Q: The target is NADH dehydrogenase [ubiquinone] 1 alpha subcomplex subunit 5, from therian mammals.

Target sequence: MAGVLKKTTGLVGLAVCETPRERLRLLYSKILDALEFMPSNAAYRKYTEQITNERLNVVKEETDLQKLEDKLQAGQLEEVILQAENELSLARKMLTWKPWEPLVEEPPANQWKWPL

Starting nanobody, numbered sequentially: QVQLVETGGGLVQAGGSLRLSCAASGRASNILFMAWFRQAPGTEREFVALITRDGRTFYADSVKGRFVISRDNDKNMAYLQMNSLKSEDTAIYYCGAMRMKTYGDYSDDGQNIYWGQGTQVTVSS

Predicted starting complex, target first:
């Protein structure tokens, strides 16, 4: 049995997650999936992919929840889950906005008439 | 829930500089990122710059090297320093913000972006 059961996180509004390793594995995998749609040289992808892979590897290798919390050094696992959820939200917005793409150059004279 | 007010817009000569400010109020203590978008007449709203709560910055390629975004989390302020302005930068600049999921406030779904009313920047030649 890998894990330590606790009744509370001690933080108002933050419930204990019964399956934090599986939740984190899923969230990190979703972040990596989103990053795959970005150019490999995009700054956001390079930085985020490295950190996400490092954390995913720790989650896959460390089955003891207390040791996992200690290795991640980012608070309780439930806090780390929130961090991952927020990062996934950001990654999805970045896919929409595509800051790595150049601004569309001045359109041809008839672009405002699409399609005539 | 979050109210955003932009200031600092105006008329400026090409090559000049301007600094925009965005003040967030209301439920502004849990903002995941603040961003600037712009919209010129007859175009779609265009991403300009974004700064996360932890200070990571990202820019549209069209403004990279000329614009600098910064943030004061304690005051819930974001700033856009715009240098080497070009006529193509003429637009209404909107501040946007997204709330983060936190352990005290799951009521926001973290999907909505709150927008300010915008501030006009006009770059003359």
């Amino acid at each position: 049995m890998a894990g330590v059961l606790k009744k509370t996180t001690g933080l108002v509004g933050l419930a204990v997650c019964e399956t934090p390793r599986e939740r984190l594995r899923l969230l990190y995998s979703k972040i990596l999936d989103a990053l795959e749609f970005m150019p490999s040289n995009a700054a956001y992808r390079k930085y985020t992919e490295q950190i996400t892979n490092e954390r995913l590897n720790v989650v896959k290798e460390e089955t003891d929840l207390q040791k996992l919390e200690d290795k991640l050094q980012a608070g309780q696992l439930e806090e780390v889950i929130l961090q991952a959820e927020n990062e996934l939200s950001l990654a999805r917005k970045m896919l929409t906005w595509k800051p790595w793409e150049p601004l569309v150059e001045e359109p041809p004279a008839n672009q405002w008439k699409w399609p005539l | 829930q979050v109210q955003l007010v932009e200031t600092g817009g105006g008329l400026v000569q090409a090559g000049g500089s301007l600094r925009l400010s965005c003040a967030a109020s209301g439920r502004a203590s849990n903002i995941l990122f603040m961003a600037w978008f712009r919209q010129a007449p007859g175009t779609e709203r265009e991403f300009v710059a974004l700064i996360t709560r932890d200070g990571r910055t990202f820019y549209a390629d069209s403004v990279k090297g000329r614009f600098v975004i910064s943030r004061d989390n304690d005051k819930n302020m974001a700033y856009l320093q715009m240098n080497s302005l070009k006529s193509e930068d003429t637009a209404i600049y909107y501040c946007g913000a997204m709330r983060m999921k936190t352990y005290g406030d799951y009521s926001d779904d973290g999907q909505n972006i709150y927008w300010g009313q915008g501030t006009q920047v006009t770059v003359s030649s």

A: Every structure and outcome here is computed by a model, and none is measured.

Q: What do the binder replacements F33H in CDR1 and T102D and Y103W in CDR3 do?

A: The variant ranks far worse than the starting design, which remains the reference. Originally, Phe33 rests against the target's Leu90 and Trp97, Thr102 grazes its Leu82, and Tyr103 meets its Leu11 and Leu14. The model cannot place the variant reliably, so the contacts single out no culprit.

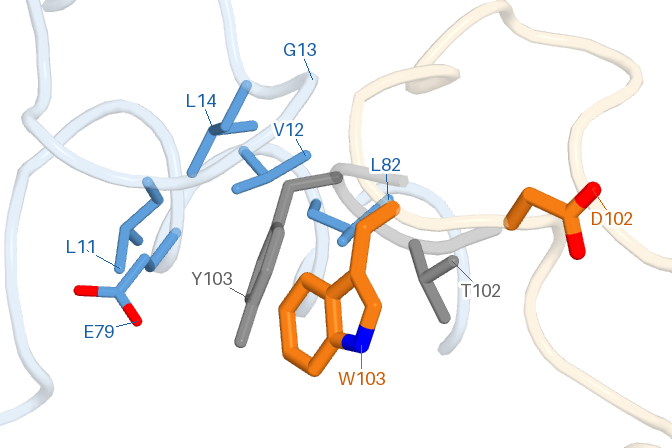
Y103W and T102D near target Leu11, Leu14 and Leu82, with old side chains gray, new ones orange and target residues blue. Throughout, dashed lines are the polar contacts of just the one model drawn; a bond that most other predictions lack is treated as absent in the text.

Q: What about L32F in CDR1, with K101R and Y103R in CDR3?

A: This variant is more likely to bind, by the model, and becomes the reference. Leu32 touched only the target's Asn86, while the larger Phe32 also covers Glu87 and Leu90. Arg101 retains a backbone hydrogen bond to target Asn86, and Arg103 trades target Leu11 and Leu14 for Gly13 as the binder repositions. The ring's broader coverage may help, but the three effects cannot be separated here.

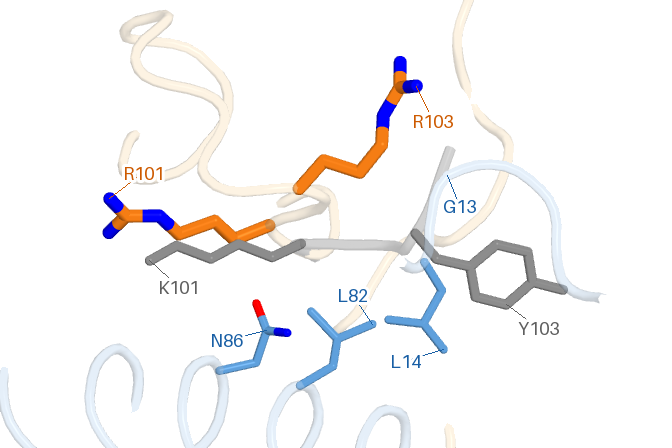
Y103R and K101R near target Gly13, Leu14 and Asn86, with the old binder overlaid on the new pose.

Q: And Q111L alone, in CDR3?

A: It ranks about the same, so the reference stands. Both Gln111 and Leu111 make a backbone hydrogen bond to the target's Lys93, which presumably depends little on the side chain.

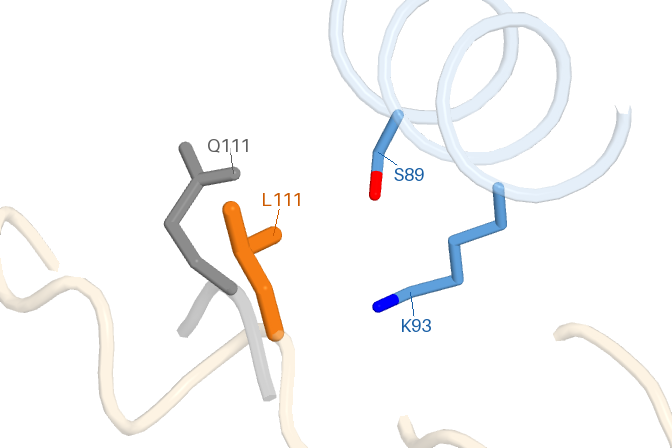
Q111L beside target Ser89 and Lys93.

Q: How does M98Q, also in CDR3, fare?

A: It ranks better and is carried forward. Met98 simply lay against the target's Lys93, whereas Gln98 hydrogen-bonds to both Ser89 and Lys93. An amide of similar length seems to suit these polar neighbors better, even though the binder's Met100 loses touch with target Leu82.

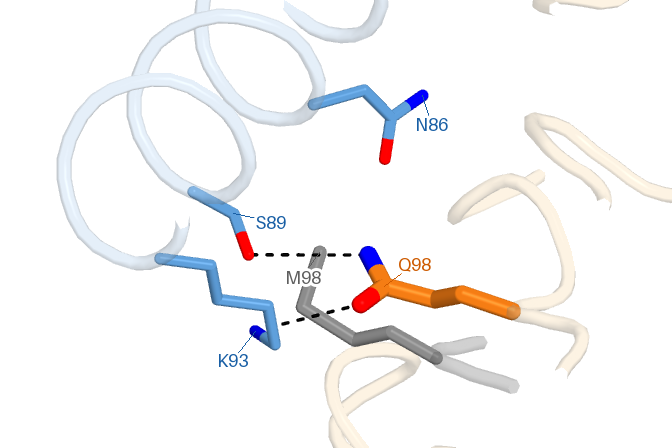
M98Q beside target Asn86, Ser89 and Lys93.

Q: What happens with F33L and, in CDR2, Y59F?

A: By the model, the variant is far less likely to bind, and neither replacement is kept. In the reference, Phe33 contacts the target's Leu90 and Trp97, while Tyr59 only brushes its Pro99. No dependable arrangement emerges for the variant. Losing the ring at 33 is the likelier cause, though it is not isolated.

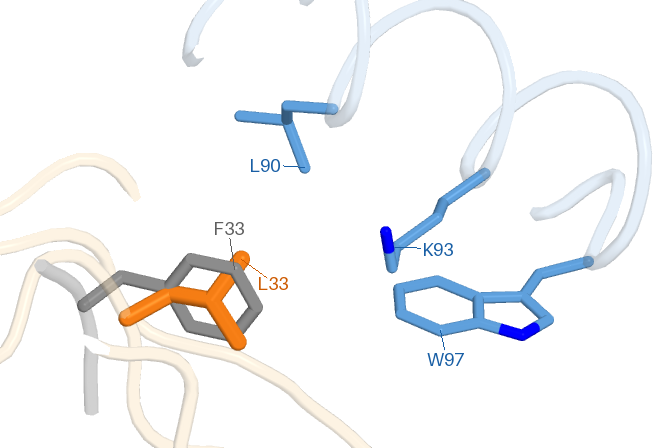
F33L beside target Leu90, Lys93 and Trp97.

Q: What of Q98L with G104M, both in CDR3?

A: The pair ranks far worse, leaving the reference unchanged. Leucine cannot make Gln98's hydrogen bonds to the target's Ser89 and Lys93, and it only skims Ser89. Met104 grazes target Leu14 where glycine grazed Gly13, and the binder moves. Polar bonds appear to have been given up for very little packing.

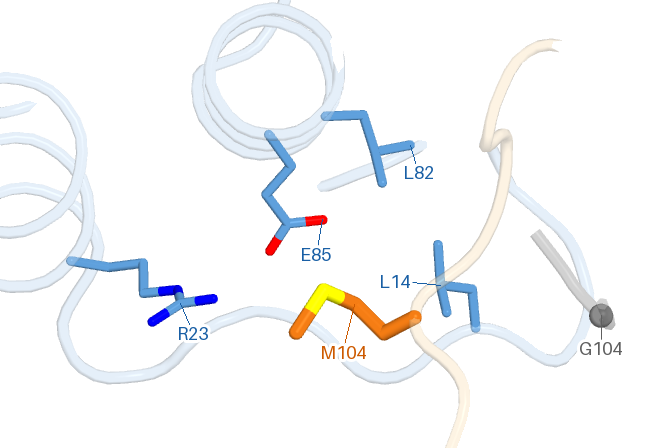
G104M near target Leu14, Arg23, Leu82 and Glu85, with the old binder overlaid on the new pose.

Q: Suppose F33D comes with the CDR3 replacements M100I and I113L?

A: That ranks far worse too, and is dropped. Asp33 forms a salt bridge with the target's Lys93 but gives up Leu90 and Trp97. Ile100 loses methionine's faint contact with target Asn86, and Leu113 keeps Trp97 but not Lys93. The binder shifts, taking its Phe32 off target Asn86 and Leu90. The new charge pair seemingly cannot repay the lost packing.

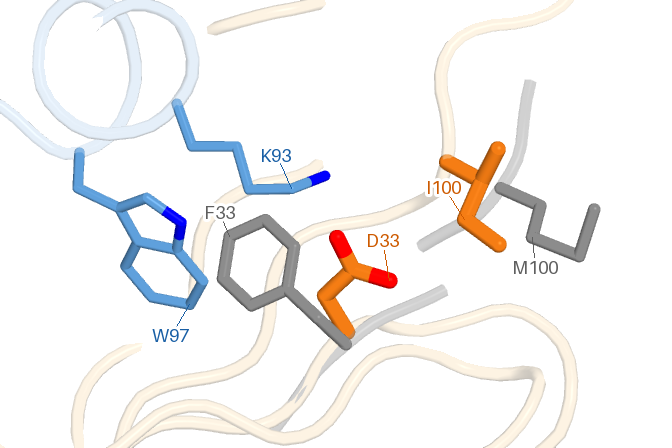
F33D and M100I with target Lys93 and Trp97, the old binder overlaid on the new pose.

Q: How about F32M and Q111D, with R56V in CDR2?

A: The model makes this variant far less likely to bind, so the reference holds. It removes the Phe32 ring from the target's Asn86, Glu87 and Leu90, along with Arg56's salt bridge to Glu87 and contact with Tyr47. Gln111 was only lightly engaged. The variant's placement is too uncertain to show which loss matters most.

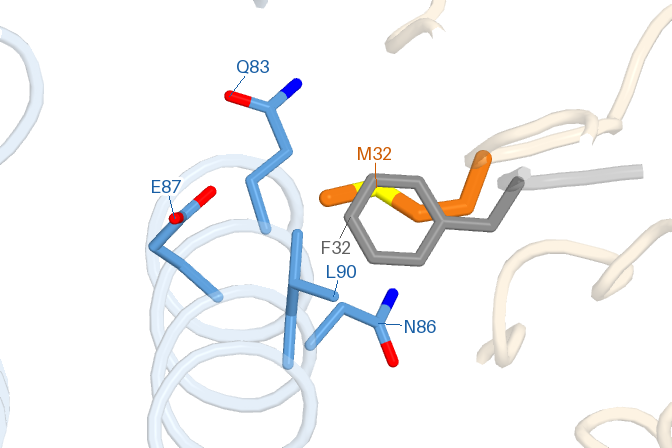
F32M near target Asn86, Glu87 and Leu90.

Q: What does F32N do by itself?

A: It ranks far worse and is not retained. Asn32 touches the target's Asn86 and hydrogen-bonds to its backbone, but no longer reaches Glu87 or Leu90. The binder also shifts, and its Gln98 loses the bond to target Lys93. As the only replacement, this suggests that the broad ring is worth more here than an added hydrogen bond.

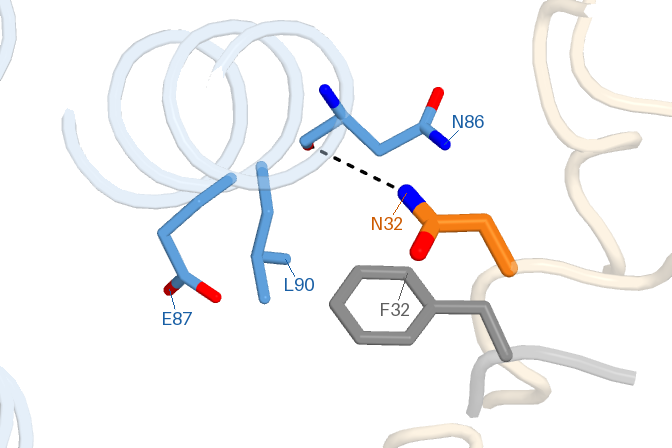
F32N beside target Asn86, Glu87 and Leu90.

Q: And I31L in CDR1, together with Q98E and G104Y?

A: The ranking is essentially unchanged, and so is the reference. Neither side chain at 31 holds a lasting contact. Glu98 exchanges glutamine's hydrogen bonds for a salt bridge with the target's Lys93, and Tyr104 settles against its Leu14, Glu78, Ile81 and Leu82. That extra surface brings no net gain, either because the effects cancel or because each matters little.

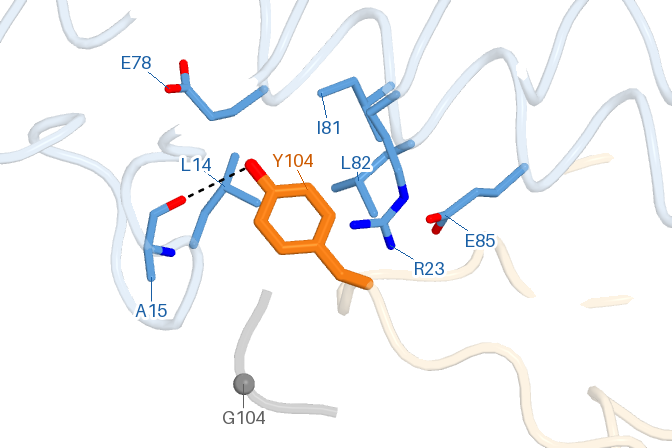
G104Y near target Leu14, Glu78, Ile81 and Leu82, with the old binder overlaid on the new pose.

Q: Where does R56N with I113L land?

A: It ranks far worse than the reference, which stays. Asn56 hydrogen-bonds to the target's Tyr47 but, being short and neutral, cannot replace the salt bridge to Glu87. Leu113 now keeps target Lys93 and loses Trp97, and the binder is displaced. The missing charge pair is a plausible cause, although Leu113 may contribute.

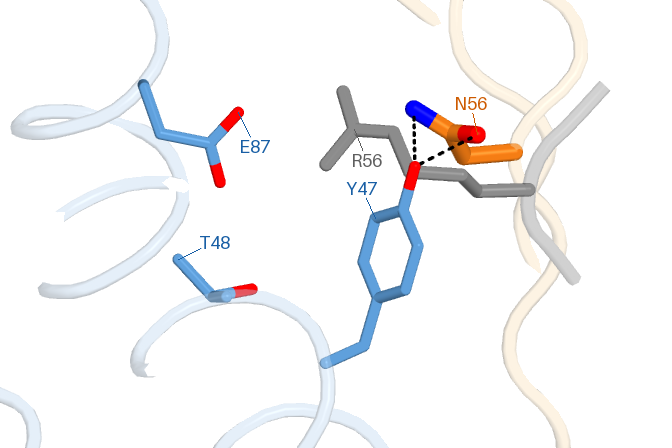
R56N near target Tyr47, Thr48 and Glu87.

Q: What follows from F32L, R103Y and Q111N?

A: This variant is less likely to bind, by the model, and is set aside. Positions 32 and 103 revert to their starting residues: Leu32 reaches only the target's Asn86, and Tyr103 leaves Glu79 for Leu11 and Leu14. In the adjusted pose, Asn111 hydrogen-bonds to target Ser89 and Lys93, which glutamine only brushed. Those bonds apparently fail to offset the reversions.

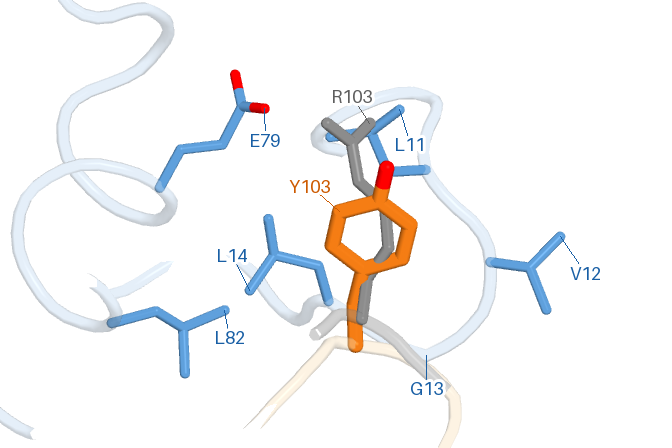
R103Y near target Leu11, Leu14 and Glu79.

Q: What about R56Q, with Y106T and I113S in CDR3?

A: Together they rank far worse, and none is kept. Gln56 stays against the target's Tyr47 without the salt bridge to Glu87. The small, polar Ser113 lets go of target Lys93 and Trp97, and the binder moves. Position 106 has no stable contact before or after, so the other two replacements are the likelier causes.

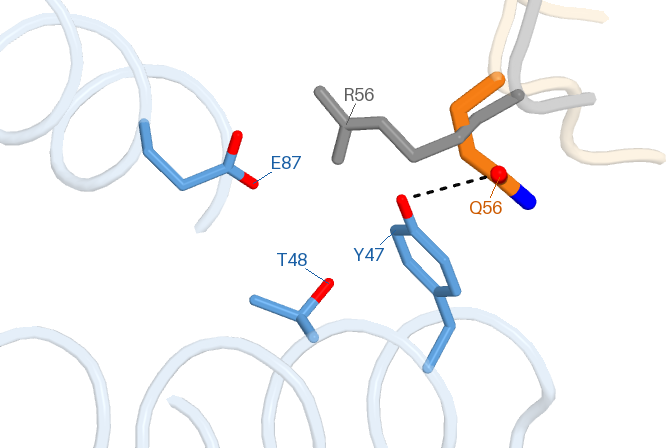
R56Q near target Tyr47, Thr48 and Glu87.

Q: How does Q111L fare alongside I113V?

A: The combination ranks better and becomes the reference. Where Gln111 only skimmed the target's Ser89 and Lys93, Leu111 sits against Ser89 and makes a backbone hydrogen bond to Lys93. The smaller Val113 retains target Lys93 while releasing Trp97. Q111L made no difference earlier, before Gln98 was present, so the gain could come from valine, the pairing or the new surroundings.

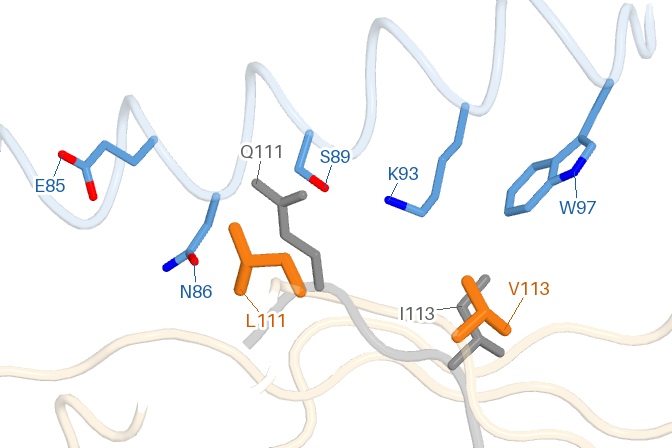
Q111L and I113V near target Ser89, Lys93 and Trp97.

Q: And F33E with Y59M and R101G?

A: The variant ranks worse, so the reference is retained. The binder adopts a different pose, in which Glu33 forms a salt bridge with the target's Lys93 and a hydrogen bond with Trp97 but abandons Leu90. Met59 loses a marginal contact with target Pro99. Gly101 forfeits arginine's salt bridge to target Glu85 and its backbone bond to Asn86. The losses at either 33 or 101 could explain the decline.

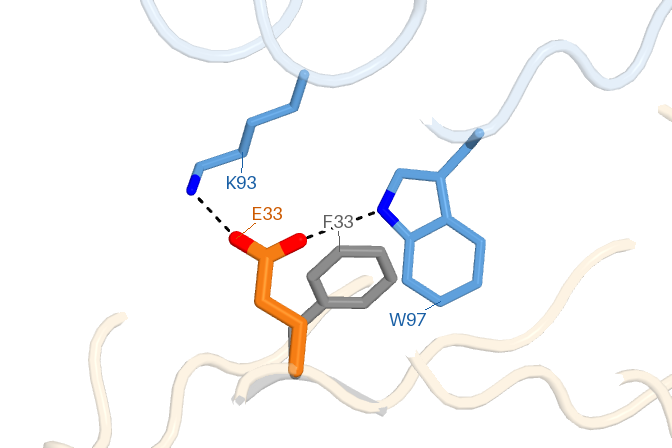
F33E beside target Lys93 and Trp97, with the old binder overlaid on the new pose.

Q: Which design comes out best overall?

A: The one carrying L32F, M98Q, K101R, Y103R, Q111L and I113V. It ranks far better than the start, and its interface is predicted with confidence.

Final sequence: QVQLVETGGGLVQAGGSLRLSCAASGRASNIFFMAWFRQAPGTEREFVALITRDGRTFYADSVKGRFVISRDNDKNMAYLQMNSLKSEDTAIYYCGAQRMRTRGDYSDDGLNVYWGQGTQVTVSS

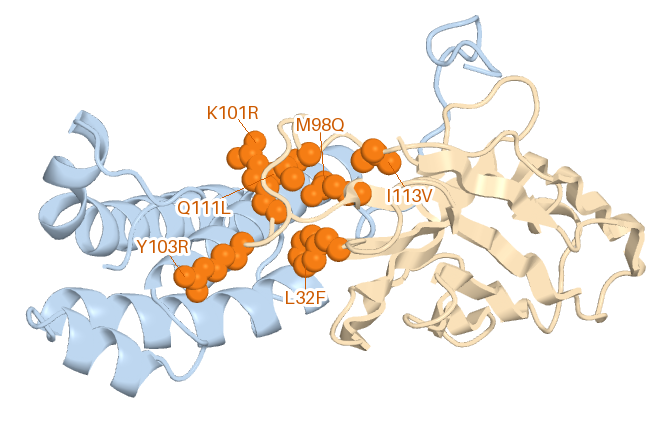
The final complex, with the target pale blue, the binder pale orange and side chains that differ from the start as orange spheres.

Q: What does this target want from a binder?

A: The predictions favor hydrophobic, largely aromatic cover for the target's Leu90, Met94 and Trp97. The binder supplies it through Phe32 and Phe33 in CDR1, Leu50 and Phe58 in CDR2, and framework Phe37 and Phe47, though only 32 and 33 are varied here. Untested framework residues also reach the target's tail, from Pro99 to Trp114.

Around that core, they favor arginines facing the target's glutamates: Arg56 with Glu87, Arg101 with Glu85, and Arg103 with Glu78 and Glu79. Near target Ser89 and Lys93, they favor a polar partner at binder position 98, with glutamine best supported. Leucine at 111 with valine at 113 suits the same stretch as a pair.

The predictions argue against giving up the ring at 32, most clearly for asparagine. Every variant lacking Phe33 or Arg56 also ranks worse, as does each with leucine or serine at 113, though always alongside other replacements. A new hydrogen bond or salt bridge is a poor bet when it costs the packing around target Leu90.